Mutating a nanobody against a Thermoactinomyces FeS cluster biogenesis protein

Target, an FeS cluster biogenesis domain-containing protein from Thermoactinomyces, or possibly one domain of it: MEISDLAAGKLHWLLYQEQQSENHPLGVKIVSLTSGCNSPVYALEITETDPACEQENIKGIPFMWQAGEKEWIQGLKIDYDPVRRKFSLTHQHPPRMPDCPIA

Starting nanobody (VHH): QVQLVESGGGLVQAGGSLRLSCAASRSDVNIATMGWYRQAPGKQRELVADISDGGRTNYADSVKGRFTIARDNAKNTAYLQMNSLKPEDTAVYYCNAEFKGINEPQLWGQGTQVTVSS

Computed backbone of the complex, before any changes:
């Protein structure tokens, strides 16, 4: 899994802001979402760290994901577009080739 | 993994009614907005209706007063009641779910055919 410096900087800022109102340690959870369309979709959630998750610290960010998903996660690239103010998650080796229409 | 399970489409006479359902396969995921888009042949996909987790609704002008969207947050399921159906409502209806996440992720259903005959 790769993360750009811009995305890492933005995540550090968001974690810092969220930590101000929380009494528990926070991390970035990567949640695998999949529709009947075969494209992999992921959510990034700032949430309490969970010892049942697999974890990896990358550029000082505590990432976590559900156990058994490392092969799907290890190919992810996380970027941030500062003009659009949006994160993007792309998979360098997507596990399938979907034809699902996206609006 | 989360899937959107769609049901309720089909063939109906003009003036008739249909009820679409869209259920997320897991109830432990956070969905901010659920709704339907439709696409007729040769046309662009358009919003029909959506509903937030707080119950705020939006409708396309072409369906206001005829369609009603509702949501069961405990089951992560949305329902679209379609009354007074017209031939121009004929389209493939796609469920859409926008999840809570800092990257604003969305899932689309496979689509359900609605055909309104005159």
């Amino acid at each position: 899994m790769e993360i750009s410096d811009l995305a890492a900087g933005k995540l550090h800022w968001l974690l810092y802001q969220e930590q101000q109102s929380e009494n528990h340690p926070l991390g970035v959870k990567i949640v695998s979402l999949t529709s009947g369309c075969n494209s992999p979709v992921y959510a990034l959630e700032i949430t309490e760290t969970d010892p049942a998750c697999e974890q990896e610290n990358i550029k000082g960010i505590p990432f976590m994901w559900q156990a058994g998903e490392k092969e799907w996660i290890q190919g992810l690239k996380i970027d941030y577009d500062p003009v659009r103010r949006k994160f993007s998650l792309t998979h360098q080796h997507p596990p399938r080739m979907p034809d699902c229409p996206i609006a | 993994q989360v899937q959107l399970v769609e049901s309720g489409g089909g063939l109906v006479q003009a003036g008739g009614s249909l009820r679409l359902s869209c259920a997320a396969s897991r109830s432990d995921v956070n969905i901010a907005t659920m709704g339907w888009y439709r696409q007729a042949p040769g046309k662009q996909r358009e919003l029909v209706a959506d509903i937030s987790d707080g119950g705020r609704t939006n409708y396309a002008d072409s369906v206001k007063g005829r369609f009603t969207i509702a949501r069961d947050n405990a089951k992560n399921t949305a329902y679209l009641q379609m009354n007074s159906l017209k031939p121009e409502d004929t389209a493939v209806y796609y469920c859409n779910a926008e999840f809570k996440g800092i990257n604003e992720p969305q899932l689309w259903g496979q689509g359900t055919q609605v055909t309104v005959s005159s």

The site centered on the target's strands around Leu33 and Val41 to Ile46, with Phe87 and Leu89 alongside. The nanobody's CDR3 supplied most of the contacts, while its N-terminal Gln1 and Val2 lay by the target's Leu33, Thr34 and Trp72. Numbering runs sequentially along each chain and follows no antibody scheme.

All structures and binding effects here are model predictions, not experimental findings. Each mutant was built on, and compared with, the incumbent, the best design up to that point. Every mutation is in the nanobody.

Predicted engagement of the target by the L107F mutant waned. Leu107 in CDR3 lay against the target's Leu33, Thr34, Ser35 and Val41, and phenylalanine touched the same residues. The contacts do not explain the loss, though a flat ring may have fitted less comfortably than a branched chain.

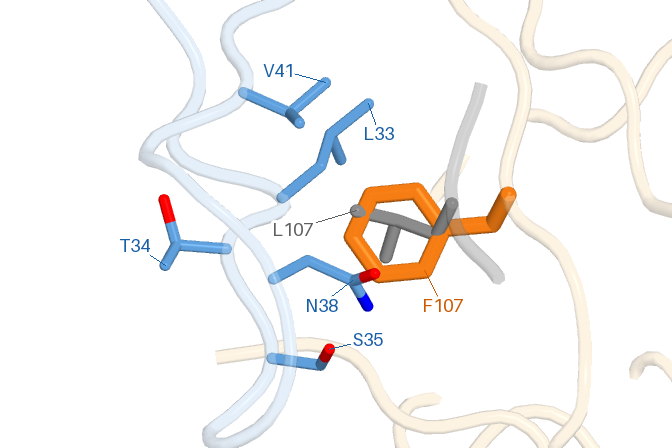
L107F beside target Leu33, Thr34, Ser35 and Val41, with the old side chain gray, the new one orange and target residues blue. These views use one predicted model apiece and draw its polar contacts as dashes; the text follows the consensus of the predictions, so the two can differ.

The binder carrying I102R roughly matched the incumbent in predicted binding. Ile102 in CDR3 rested against the target's hydrophobic Leu44, Ile46 and Phe87 and made a backbone hydrogen bond with Leu44. Arginine kept all of this and added a salt bridge to target Glu18. Its aliphatic stem could apparently substitute for isoleucine, while the cost of shedding water may have offset the ion pair.

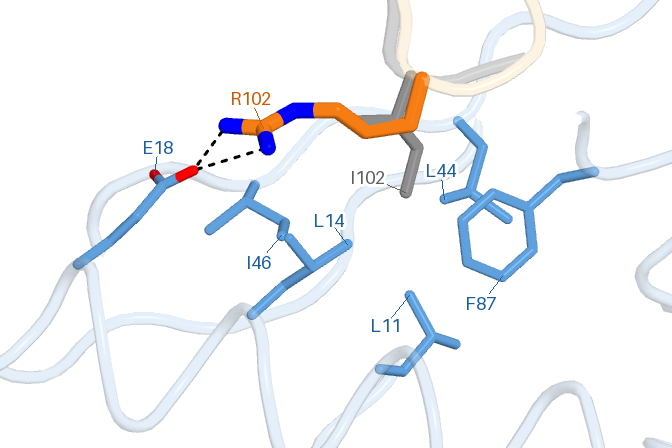
I102R with target Glu18, Leu44, Ile46 and Phe87.

Grafting F99L, K100E and N103H onto the incumbent's CDR3 greatly loosened its predicted grip. Phe99 had covered target Leu33, Lys100 had grazed target Glu45, and Asn103 had hydrogen-bonded to the backbone of target Tyr42 and Leu44. The mutant could not be placed reliably on the target, and no single mutation can be blamed.

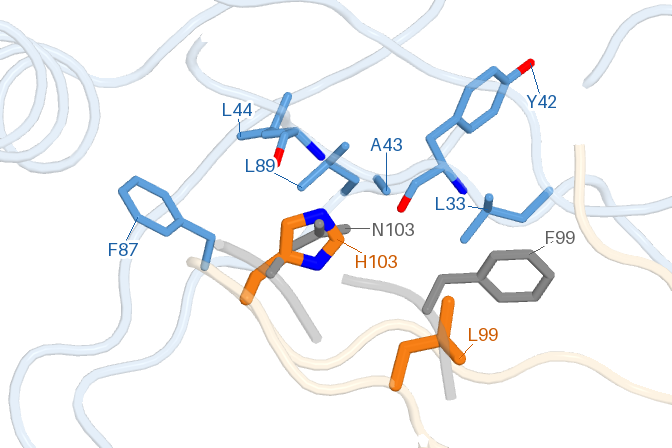
N103H and F99L near target Leu33, Tyr42 and Leu44.

For I102F, predicted binding deteriorated relative to the incumbent. Phenylalanine retained isoleucine's contacts and also reached the target's Leu11, Val28 and Glu45. Touching more of the target did not help, perhaps because the rigid ring crowded this hydrophobic pocket.

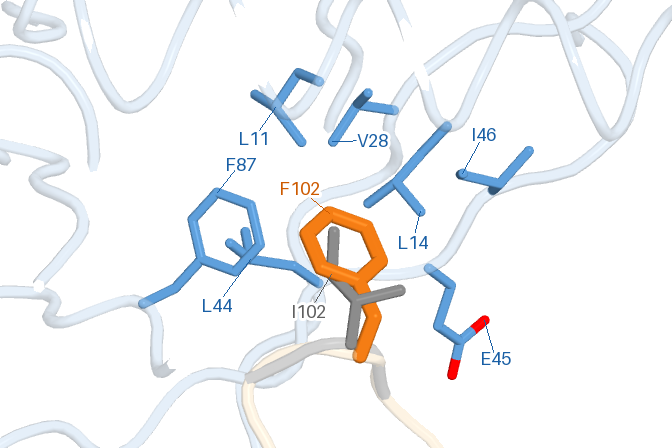
I102F among target Leu11, Val28, Leu44, Ile46 and Phe87.

Modelled engagement by the L107G mutant weakened. Without a side chain, position 107 lost its hold on the target's Leu33, Thr34, Ser35 and Val41. New contacts elsewhere, including a backbone hydrogen bond from nanobody Trp108 to target Gly36, did not compensate. Together with L107F, this suggested a need for a medium-sized aliphatic side chain.

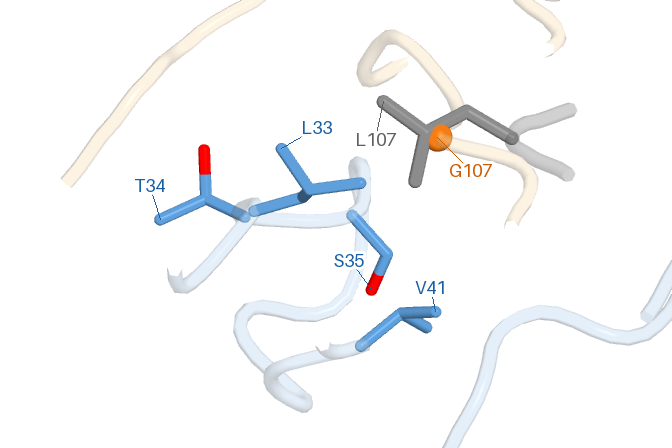
L107G beside target Leu33, Thr34, Ser35 and Val41.

The binder carrying K100R, G101K and N103L was predicted to underperform the incumbent. Lys100 and Gly101 had only brushed the target's Glu45 and Leu44, respectively, and no dependable binding geometry emerged for the mutant. Leucine cannot make the side-chain hydrogen bonds of Asn103, a plausible cause, although the accompanying mutations may also have contributed.

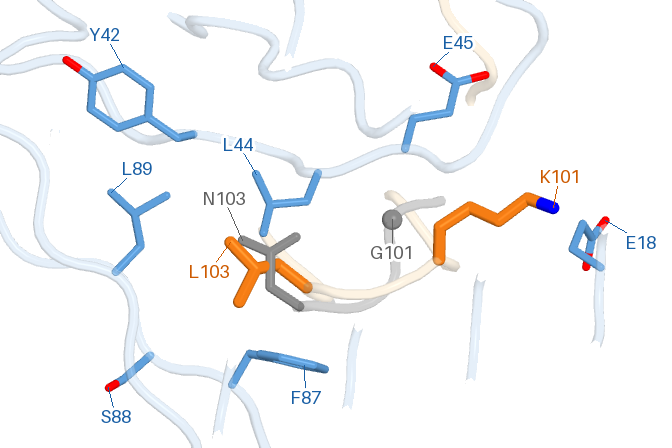
N103L and G101K near target Tyr42, Leu44, Glu45 and Phe87.

Adding G101S to the incumbent left its predicted grip essentially unchanged. Where glycine had skimmed target Leu44, serine leaned against target Ala43. There seemed to be room for a small side chain here, but little to gain from it.

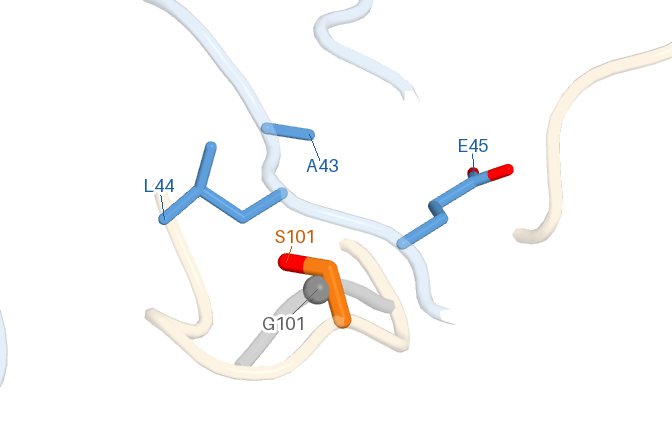
G101S beside target Ala43, Leu44 and Glu45.

With G101E, N103D and L107I together, predicted binding deteriorated sharply. The mutant's position on the target was too uncertain to read contacts from. Aspartate lacks the hydrogen-bond donor of Asn103, and both new acids could have been unwelcome near hydrophobic residues and target Glu45. Neither possibility, nor the effect of Ile107, was isolated.

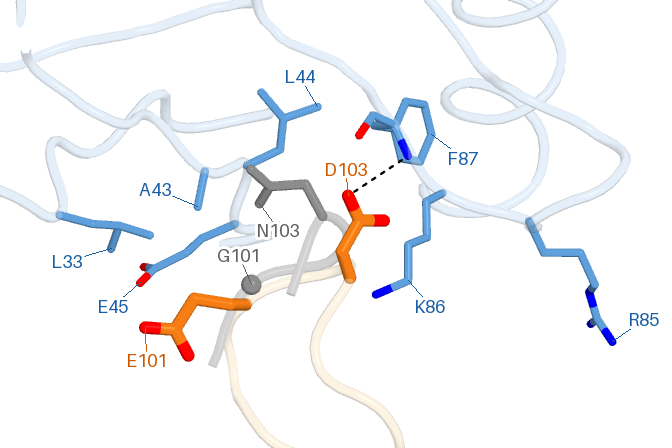
N103D and G101E near target Ala43, Leu44, Glu45 and Phe87.

Predicted engagement by the P105R mutant stayed about level. Pro105 in CDR3 had sat against the target's Leu33 and Ala43. Arginine kept Ala43, gave up Leu33 and hydrogen-bonded to the backbone of target Tyr42, while CDR1 picked up contacts elsewhere. The exchanges apparently balanced out.

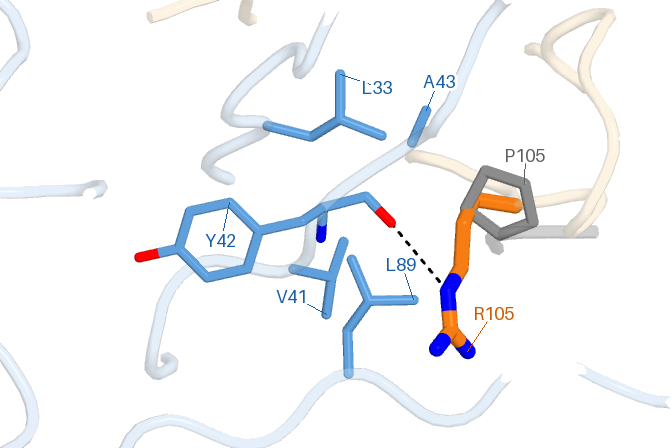
P105R with target Leu33, Tyr42 and Ala43.

The binder carrying I102P outperformed the incumbent in predicted binding and replaced it. Proline has no backbone NH, and the hydrogen bond with target Leu44 disappeared. However, its ring kept the contacts with Leu44, Ile46 and Phe87 and added the target's helical Leu11 and Leu14. In CDR1, Val29 and Asn30 also met target Val31 and Glu45, respectively. A compact fit or a stiffer loop may have outweighed the lost bond.

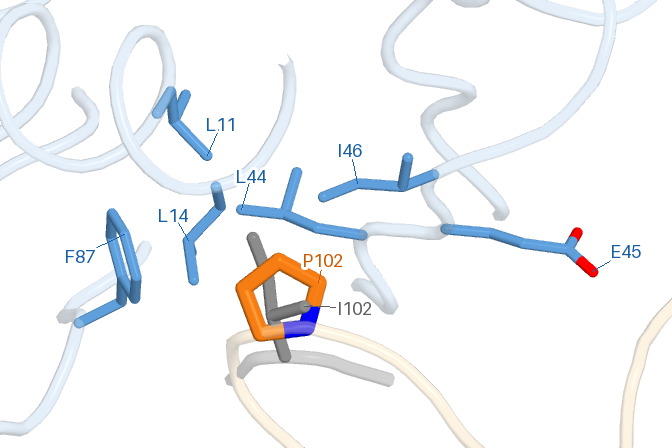
I102P among target Leu11, Leu14, Leu44, Ile46 and Phe87.

Introducing P102Y into this incumbent loosened its modelled grip. Tyrosine restored the backbone bond with target Leu44 and hydrogen-bonded to target Glu18, but lost proline's nonpolar contacts with Leu11 and Leu44. Several CDR1 interactions also vanished, including the salt bridge from Asp28 to target Lys29. As with phenylalanine, an aromatic ring appeared to suit the pocket poorly.

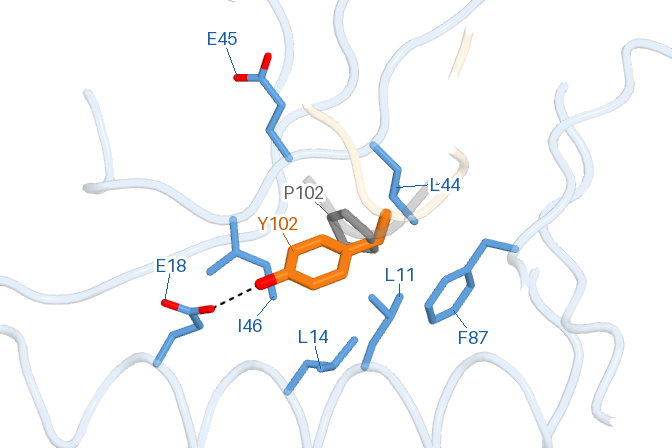
P102Y with target Leu14, Glu18, Leu44, Ile46 and Phe87.

For Q106E, predicted binding remained much like the incumbent's. Neither glutamine nor glutamate at this CDR3 position made lasting contact with the target, which probably explains why the charge was tolerated. A new hydrogen bond from nanobody Gln110 to the backbone of target Ser35 brought no evident benefit.

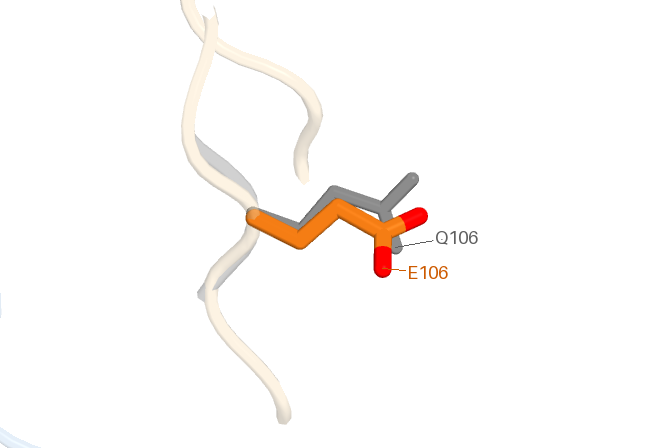
Q106E, with no target residue close enough to be drawn.

Predicted engagement by the mutant combining P102I, E104R and L107I intensified, making it the incumbent. Ile102 regained the backbone bond with target Leu44 and touched Leu14, Leu44, Ile46 and Phe87, though not Leu11. Ile107 stayed against target Leu33 and Thr34 but released Ser35, which formed a hydrogen bond with the backbone of nanobody Trp108. Position 104 had no persistent target contact as either glutamate or arginine, although reversing its charge could have acted at a distance. The gain belonged to the set, and the contacts could not apportion it.

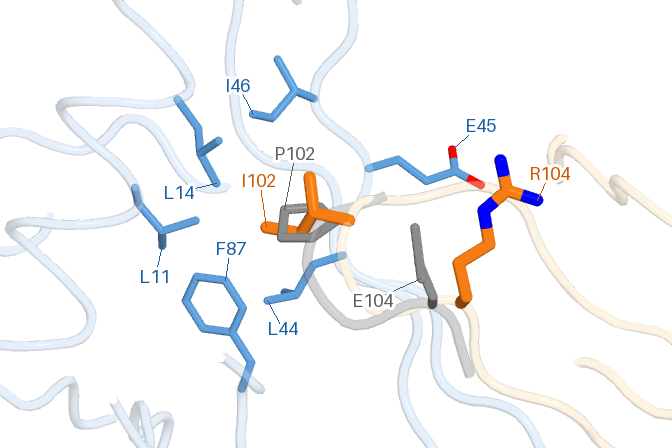
P102I and E104R, with target Leu11, Leu14, Leu44, Ile46 and Phe87.

The binder carrying R26D was predicted to bind about as well as the incumbent, which was retained. Arg26 in CDR1 had touched target Gln66 and formed a salt bridge with Glu69, but also sat near the like-charged target Lys29. Aspartate made no stable contact, and nanobody Asp28 lost its bonds to Lys29. Relief of repulsion, or Asn103 regaining contact with target Leu44 and Leu89, may have offset these losses.

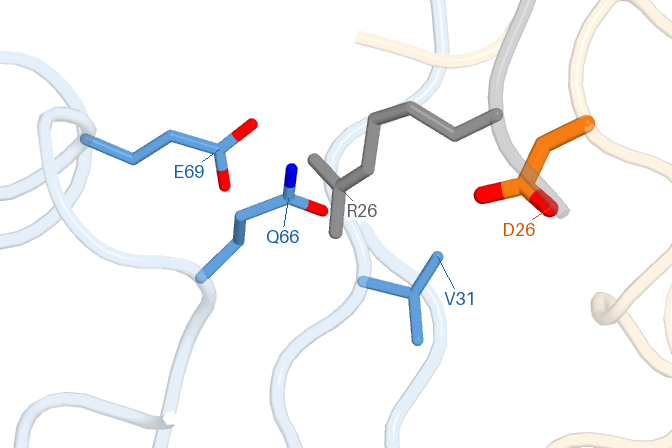
R26D near target Val31, Gln66 and Glu69.

Grafting F99L alone onto the incumbent weakened its predicted grip. Leucine still touched target Leu33, but presumably covered it less fully than the phenylalanine ring had. CDR1 also lost contacts with the target's Lys29, Gln66 and Glu69, so Phe99 may have helped position the neighboring loop.

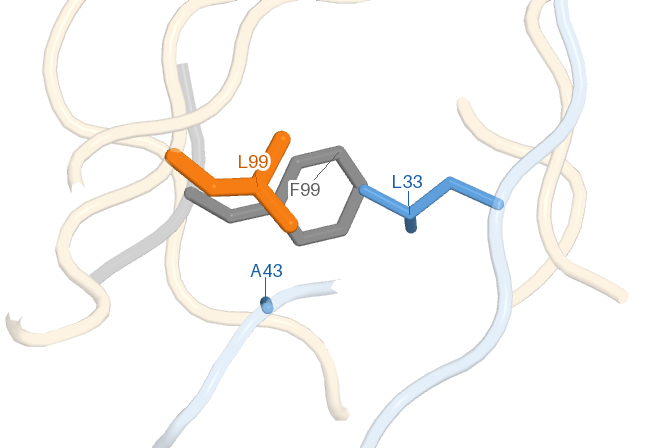
F99L beside target Leu33 and Ala43.

For N103T, predicted binding improved relative to the incumbent, and the mutation was kept. Threonine preserved asparagine's hydrogen bonds to the backbone of target Tyr42 and Leu44 and added packing against Leu44, which Asn103 had lacked in the incumbent. A hydroxyl paired with a methyl group plausibly suited a spot where polar backbone atoms lay beside hydrophobic side chains.

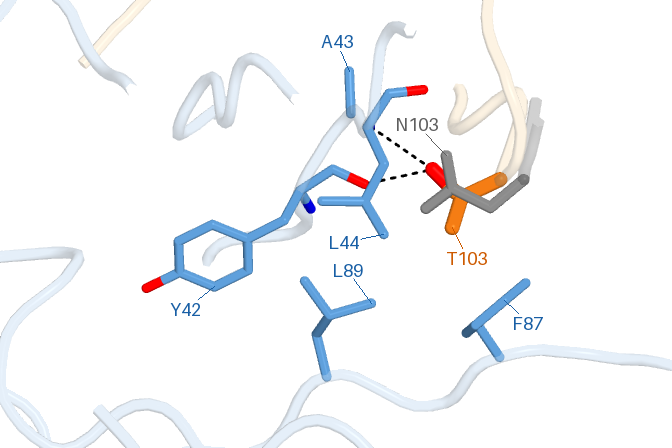
N103T with target Tyr42, Ala43 and Leu44.

This mutant was the best overall, with a confidently modelled interface and far better predicted binding than the starting nanobody. Because position 102 had returned to isoleucine, it differed from the start only by N103T, E104R and L107I.

Final nanobody: QVQLVESGGGLVQAGGSLRLSCAASRSDVNIATMGWYRQAPGKQRELVADISDGGRTNYADSVKGRFTIARDNAKNTAYLQMNSLKPEDTAVYYCNAEFKGITRPQIWGQGTQVTVSS

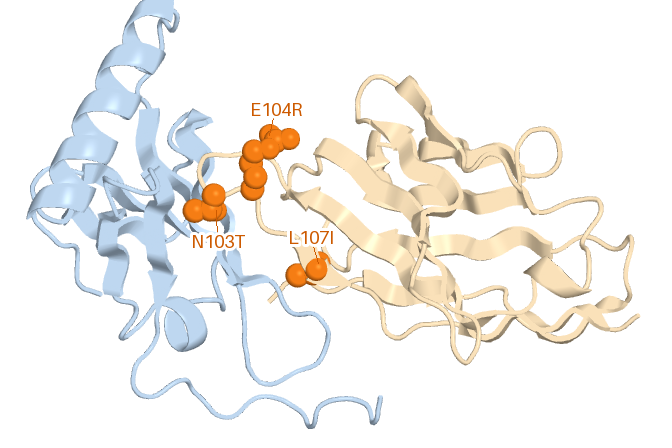
The final complex, with the target pale blue, the nanobody pale orange and the side chains that differ from the start as orange spheres.

Against this target, the predictions favored an interface carried by CDR3 positions 99, 102, 103 and 107. Position 102 did best with compact, nonaromatic isoleucine or proline in the pocket formed by the target's Leu14, Leu44, Ile46 and Phe87, and reaching target Glu18 brought no net gain. Position 103 favored a small, neutral hydrogen-bond donor for the backbone of target Tyr42 and Leu44, with threonine ahead of asparagine. Around target Leu33, the preference was for phenylalanine at 99 and a branched aliphatic residue at 107. Positions 26, 101, 105 and 106 tolerated the single mutations tried, and Arg104 was carried along without proof of its own value.

The predictions argued against aromatic rings at 102 and 107, glycine at 107 and leucine at 99. Histidine, leucine and aspartate at 103 also warrant caution, although each appeared only alongside other mutations.